Target, thioredoxin from Annandia: MSKKNKNIINVENDNIDIILKKSNKLILLDFWASWCNPCKIQLSIIEEIYIEYYKKIEIYKINIDYNKNTVLKYNIKSIPTIFFFKCKKLLYKTNGIKNKKDLCNLINKFSEF

Starting design, a 63-residue minibinder: MKKYLRLIVEDYDGELIEVYLDLDNMEESLKLGIVSLIEDGEVYGYFLKENIKKDKPLEIVEI

A model of the two together, with the target as the first chain:
Amino acid sequence: MSKKNKNIINVENDNIDIILKKSNKLILLDFWASWCNPCKIQLSIIEEIYIEYYKKIEIYKINIDYNKNTVLKYNIKSIPTIFFFKCKKLLYKTNGIKNKKDLCNLINKFSEF
Amino acid sequence: MKKYLRLIVEDYDGELIEVYLDLDNMEESLKLGIVSLIEDGEVYGYFLKENIKKDKPLEIVEI
């Protein structure tokens, strides 16, 4: 029973900005909610990606029900939504489920710097 | 067959957003989020209801 129970960090209490300040790696933010079934599908894809890319990226989950100021600050209108950050800059925003191929292409594109 | 009511709503930025109300689960759809992205019969995303402009009437676009 080989379980890759890699725990992607849940950010709570609007703490993501502190995390963004400290890192110069590529950061993926996954905005989700427990009532959102497509968000759970997206999370499974992100977990597969993290196993492969953990040396290149940091990944954080942001539950919109527990990070309401963050949701307002970044104007999150739909879920799932993925943000790509590097060096405190938003590089890209997705809407709806994105497959592994498309996400990996974005990761490779943005990891060059 | 899953049946949705197709609606046009306006967000607070003035954008018109196409959403899909699940007729078999209307109470839940109105409470948290409304389906906003469907592909090949599968739900891919939800629009958050607090972004819907409440003083604008909903328009039904499918009969």

The site comprises the target's Trp35, Cys36, Asn37 and Pro38, the loop from Asn75 to Pro80, and Ile64, Val71, Leu72, Gly96 and Ile97. All structures and binding outcomes here come from prediction, and none from experiment. Each mutant is built on and compared with the baseline, the best design so far. This is initially the starting design, which has no reliable pose on the target. Residues belong to the binder unless assigned to the target.

## Mutant 1: Leu48Val

The Leu48Val variant looks like a worse predicted binder than the baseline. It shortens and branches a side chain on the fourth strand. Neither design docks reliably, so contacts cannot explain the decline.

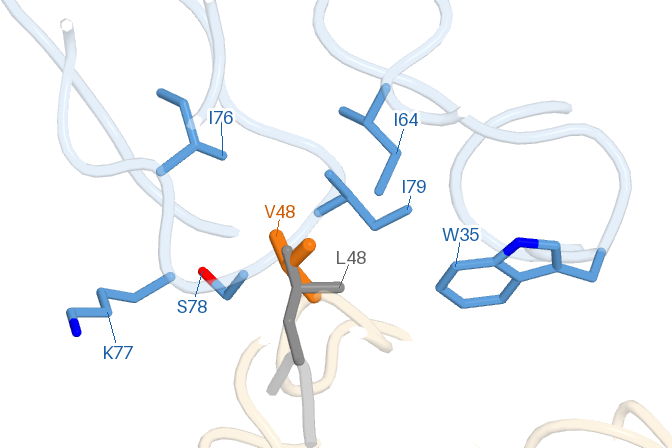
Leu48Val near target Trp35, Ile64 and Ile76 to Ile79, with the old side chain gray, the new one orange and target residues blue. Each close-up shows one of several predicted models, with close polar atoms joined by dashes; the text goes by what most predictions agree on, which may be fewer bonds.

## Mutant 2: Leu37Trp + Tyr46Gln + Phe47Val

Leu37Trp + Tyr46Gln + Phe47Val is predicted to disfavor complex formation. The third strand gains an aromatic ring and the fourth loses two. The pose stays uncertain, and the three effects cannot be separated.

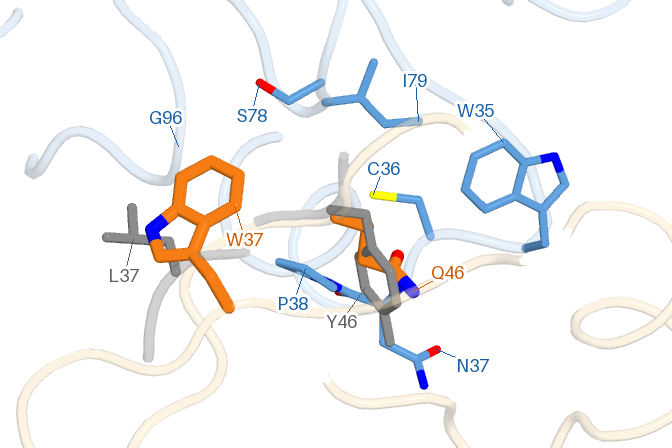
Tyr46Gln and Leu37Trp with target Trp35 to Pro38, Ser78, Ile79 and Gly96.

## Mutant 3: Gly45Gln

Checked in silico, Gly45Gln looks like a downgrade. It adds a long polar side chain where the fourth strand has none, and no dependable interface emerges.

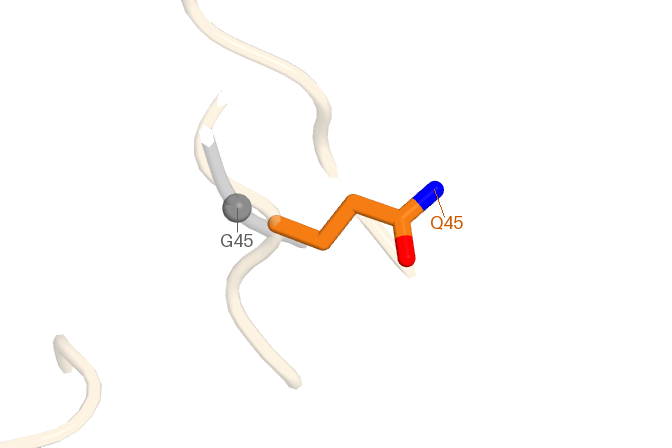
Gly45Gln, with the old binder overlaid on the new pose and no target residue in range.

## Mutant 4: Leu32Ile + Tyr46Val + Leu48Met

The predicted effect of Leu32Ile + Tyr46Val + Leu48Met on binding is unfavorable. Two hydrophobic side chains change shape, one in the helix and one on the fourth strand, and the ring at 46 is removed. Docking remains unresolved.

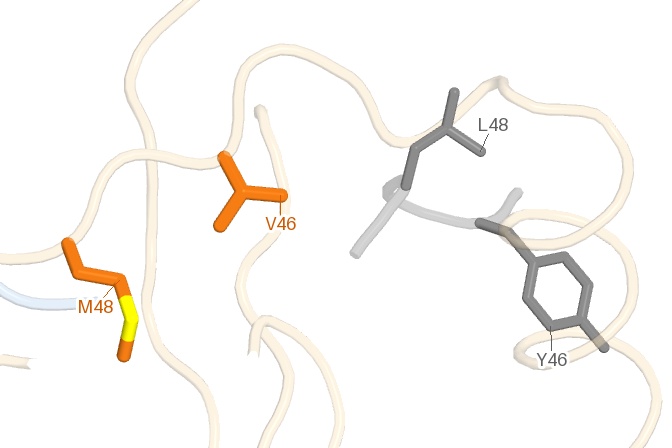
Tyr46Val and Leu48Met, overlaid on the new pose with no target residue nearby.

## Mutant 5: Gly33Leu + Val43Asp + Tyr46Val

Gly33Leu + Val43Asp + Tyr46Val is expected to bind less well than the baseline. A loop loses a flexible glycine, while the fourth strand gains a charge and loses a ring. Without a trustworthy pose, the cause is unclear.

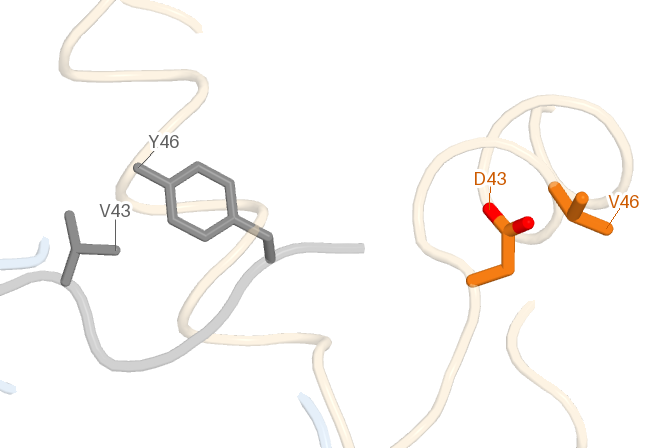
Tyr46Val and Val43Asp, overlaid on the new pose with no target residue in range.

## Mutant 6: Leu32Phe + Tyr46Pro + Leu48Tyr

Leu32Phe + Tyr46Pro + Leu48Tyr likely disfavors the modelled complex. Two leucines become aromatic, and proline removes a backbone hydrogen-bond donor from the fourth strand. This could disturb the sheet, but the pose is too uncertain to tell.

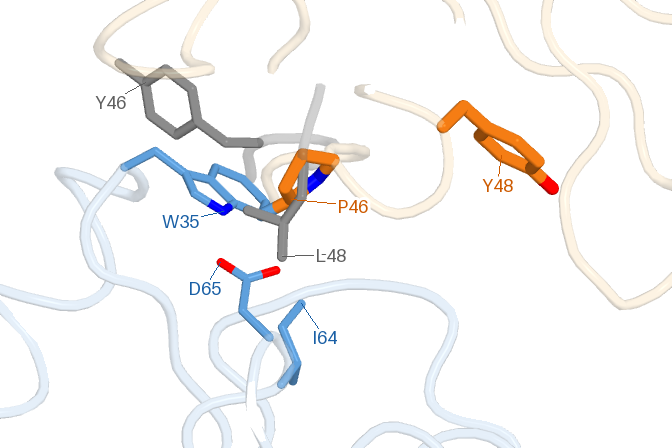
Tyr46Pro and Leu48Tyr, overlaid on the new pose with target Trp35, Ile64 and Asp65.

## Mutant 7: Leu48Ile

Leu48Ile is a computed step down. Like valine, isoleucine branches next to the backbone, so shape may matter here, although there is still no settled interface to support that inference.

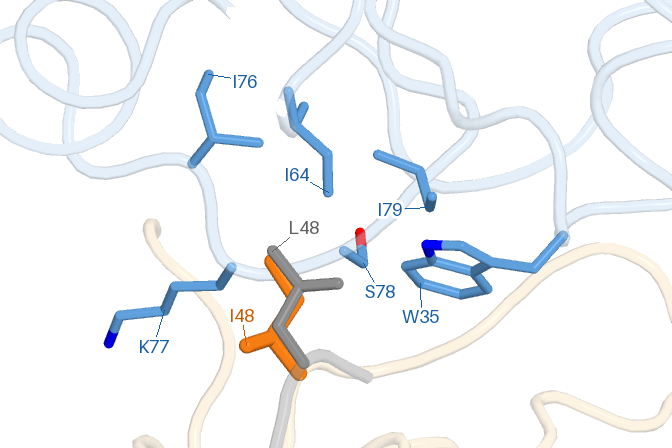
Leu48Ile with target Trp35, Ile64 and Ile76 to Ile79.

## Mutant 8: Phe47Asn

For Phe47Asn, the prediction is unfavorable. A small polar amide replaces a hydrophobic ring on the fourth strand, and the binder's placement remains in doubt.

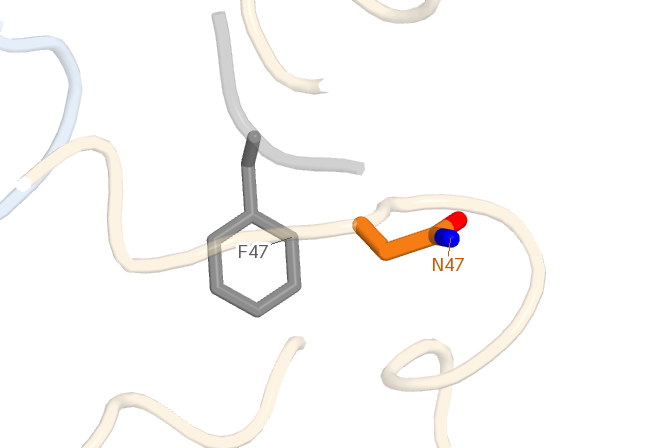
Phe47Asn, overlaid on the new pose with no target residue nearby.

## Mutant 9: Asn51Leu

The Asn51Leu variant is predicted to be a poorer binder than the baseline. Making this loop position hydrophobic yields no reliable contacts to interpret.

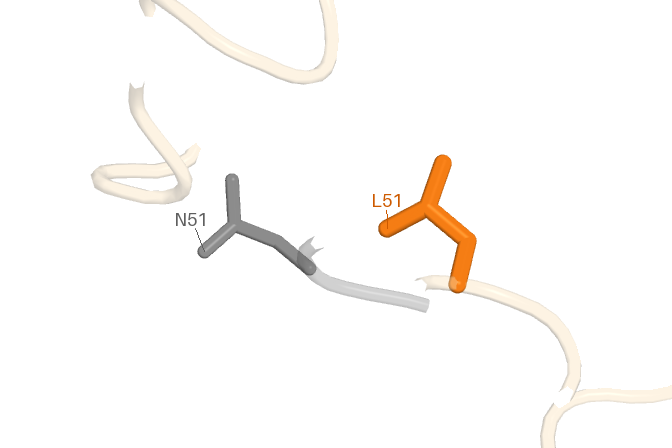
Asn51Leu, overlaid on the new pose with no target residue in range.

## Mutant 10: Lys49Ile

Lys49Ile is predicted to favor complex formation strongly, and it becomes the baseline. The binder now adopts a defined pose, yet Ile49, in the loop after the fourth strand, makes no persistent contact with the target. The benefit is presumably indirect: isoleucine may steady the end of the strand, or removing a positive charge may ease the approach to a lysine-rich target.

In this pose the fourth strand pairs with a target loop. Backbone hydrogen bonds join Tyr46 to target Ile79 and Leu48 to target Lys77.

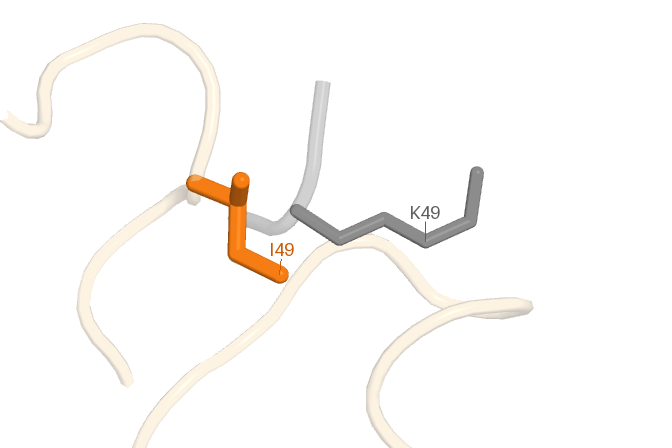
Lys49Ile, with no target residue close enough to draw.

## Mutant 11: Ile34Lys

In silico, Ile34Lys looks like a downgrade. Both side chains at this third-strand position lie against target Trp35, but the branched hydrophobic isoleucine probably covers the indole better than a flexible, charged lysine. Elsewhere, Leu48 gains contact with target Ile64, while Tyr12 parts from target Thr94 and Asn51 from target Lys77.

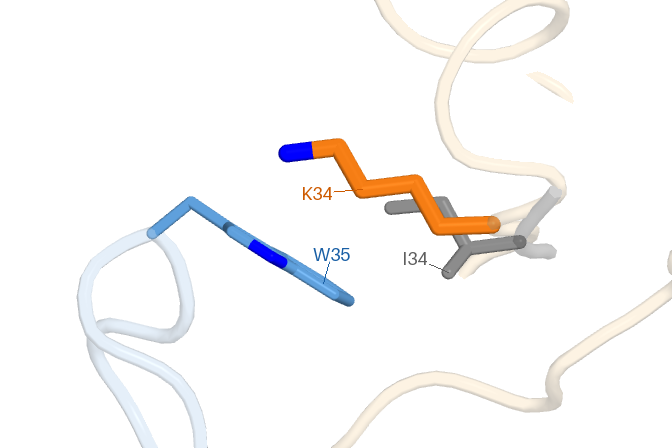
Ile34Lys beside target Trp35.

## Mutant 12: Ile34Met + Gly45Asn + Leu48Pro

The computed effect of Ile34Met + Gly45Asn + Leu48Pro is highly unfavorable, and the defined pose disappears. In the baseline, Ile34 meets target Trp35, Gly45 grazes target Pro38, Ile79 and Pro80, and Leu48 rests on target Ile76 and Lys77. Proline could disrupt the backbone pairing at 48 and asparagine could crowd the interface at 45, but no substitution is isolated here.

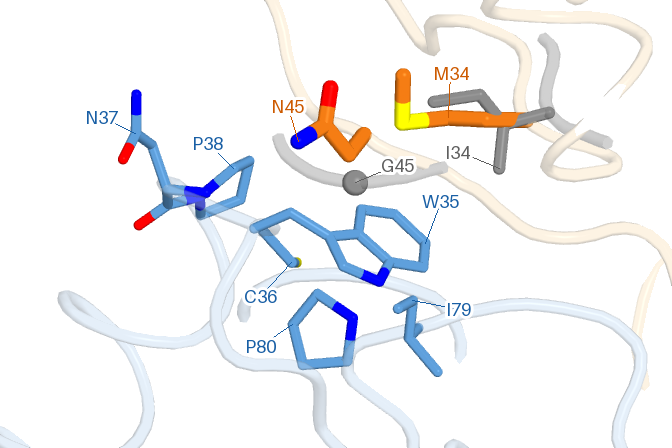
Gly45Asn and Ile34Met, placed on the baseline pose with target Trp35 to Pro38, Ile79 and Pro80.

## Mutant 13: Phe47Val

The Phe47Val variant looks like a far worse predicted binder than the baseline and no longer docks reliably. Phe47 lies against target Lys77, where a ring can cover the lysine's hydrocarbon stem. Valine is hydrophobic but short, so this result and the earlier one with asparagine suggest a need for a broad aromatic surface.

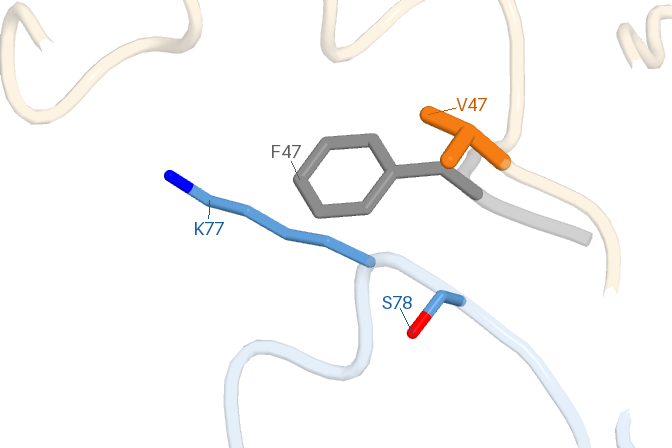
Phe47Val with target Lys77 and Ser78.

## Mutant 14: Gly45Leu

Gly45Leu is expected to disfavor complex formation severely, and the pose is lost. Even glycine brushes target Pro38, Ile79 and Pro80, so a side chain probably has no room. This also fits the poorer predictions for the mutants carrying glutamine or asparagine here.

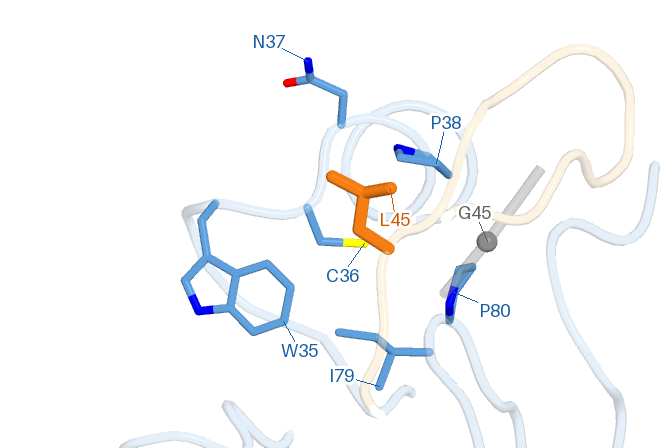
Gly45Leu, placed on the baseline pose with target Trp35 to Pro38, Ile79 and Pro80.

## Mutant 15: Tyr12Trp

Modelled in silico, Tyr12Trp is a step backward. From its loop, Tyr12 contacts target Ile76, Lys77, Thr81, Phe83, Lys93 and Thr94, and hydrogen-bonds to target Thr81 and the backbone of target Lys77 and Ser78. Tryptophan touches only target Lys77 and Asn95 and makes none of those bonds, perhaps because it is bulkier and lacks the hydroxyl.

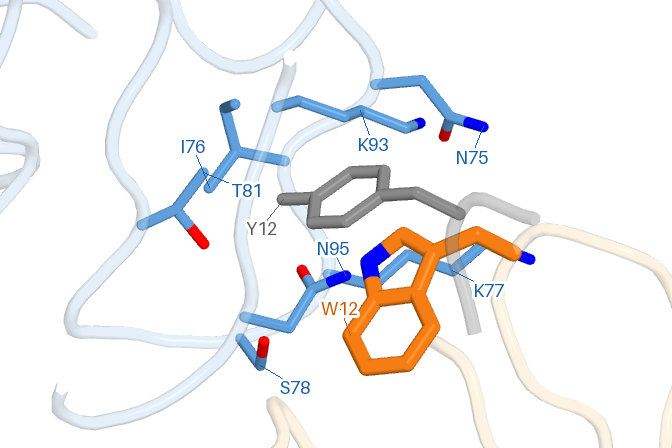
Tyr12Trp with target Asn75 to Ser78, Thr81, Lys93 and Asn95.

## Mutant 16: Tyr12Phe

The predicted effect of Tyr12Phe is unfavorable. Removing only the hydroxyl abolishes the residue's hydrogen bonds and leaves the ring against target Lys93 and Asn95. Leu48 gains target Ile64, but Tyr44 loses target Ile97. Taken with the tryptophan result, this suggests that the hydroxyl positions the ring in this baseline.

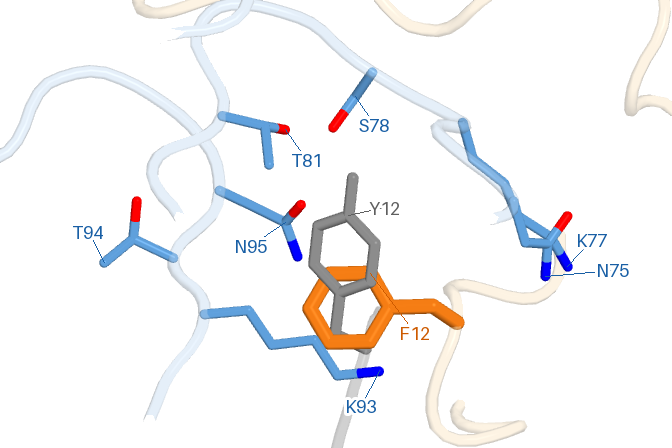
Tyr12Phe with target Asn75, Lys77, Ser78, Thr81 and Lys93 to Asn95.

## Mutant 17: Glu39Lys

The Glu39Lys variant is predicted to bind neither better nor worse than the baseline, and is not retained. Neither side chain at this third-strand position stays in touch with the target, which probably explains why reversing the charge matters so little.

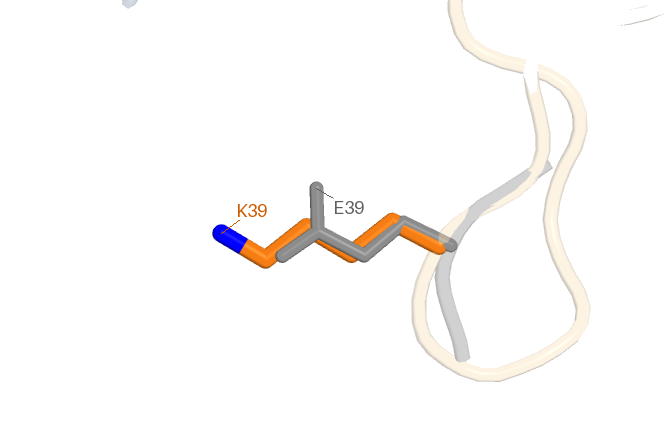
Glu39Lys, with no target residue close enough to draw.

## Mutant 18: Glu10Gln + Ile17Leu + Tyr46Asn

Glu10Gln + Ile17Leu + Tyr46Asn greatly disfavors the predicted complex, leaving no dependable pose. Glu10 and Ile17, on the first two strands, only skim target Lys77 and Asn95, respectively. Tyr46 covers target Cys36 and Pro38 in addition to its backbone pairing. Losing that ring is the most plausible cause, although the other two substitutions may contribute.

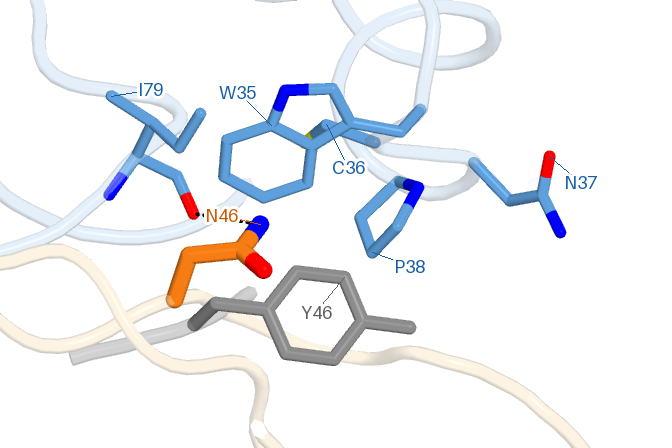
Tyr46Asn with target Trp35 to Pro38 and Ile79.

## Mutant 19: Leu30Ile + Phe47Tyr + Glu50Lys

Checked in silico, Leu30Ile + Phe47Tyr + Glu50Lys looks like a major upgrade, and all three substitutions are retained. Helix position 30 has no lasting target contact before or after. Tyr47 keeps an aromatic ring against target Lys77, and loop residue Lys50 lightly touches target Val71 and Leu72, where glutamate made no stable contact.

Elsewhere, Asp11 and Asp13 form salt bridges with target Lys77, and Asp13 hydrogen-bonds to target Asn75. In exchange, Asp11 loses its backbone hydrogen bond to target Lys77, while Tyr12 loses its bond to that residue's backbone and its packing against target Ile76. The new charge pairing may underlie the gain, but no single substitution can be credited.

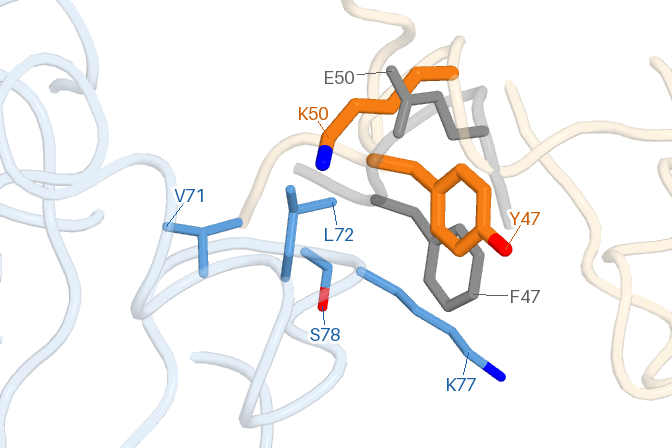
Phe47Tyr and Glu50Lys with target Val71, Leu72, Lys77 and Ser78.

## The final design and its interface

The best design carries Leu30Ile + Phe47Tyr + Lys49Ile + Glu50Lys. It is predicted to bind far better than the starting design, through a confidently modelled interface.

Final sequence: MKKYLRLIVEDYDGELIEVYLDLDNMEESIKLGIVSLIEDGEVYGYYLIKNIKKDKPLEIVEI

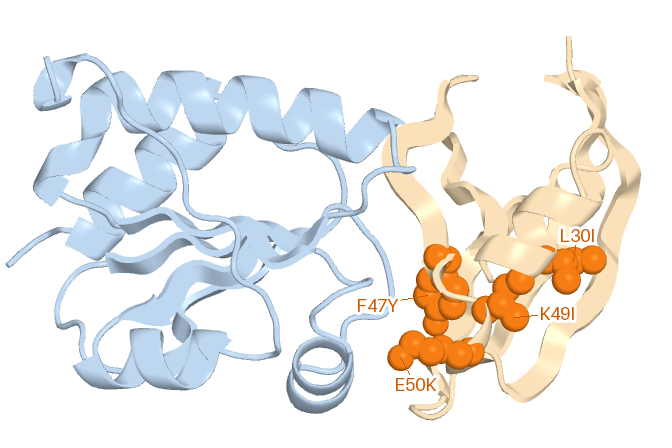
The final complex, with the target pale blue, the binder pale orange and side chains that differ from the start as orange spheres.

The predictions favor a binder strand that pairs with the target's backbone, Tyr46 to target Ile79 and Leu48 to target Lys77. Along it, they favor glycine at 45, an aromatic ring at 46 over target Trp35, Cys36 and Pro38, another at 47 against target Lys77, and leucine at 48 reaching target Ile64 and Lys77. Hydrophobic Leu32 and Ile34 also cover target Trp35, and Tyr44 meets target Gly96. Target Lys77 is the hub, with Asn51 alongside it and acidic side chains at 11 and 13 pairing with its charge.

Isoleucine is preferred to lysine at 49, despite making no steady contact. Tyrosine is preferred at 12, although that comparison predates the shift in its contacts. The predictions argue against adding a side chain at 45, shrinking the rings at 46 or 47, placing lysine at 34, or putting proline in the pairing strand, with the evidence on 46 and on proline coming only from combined substitutions.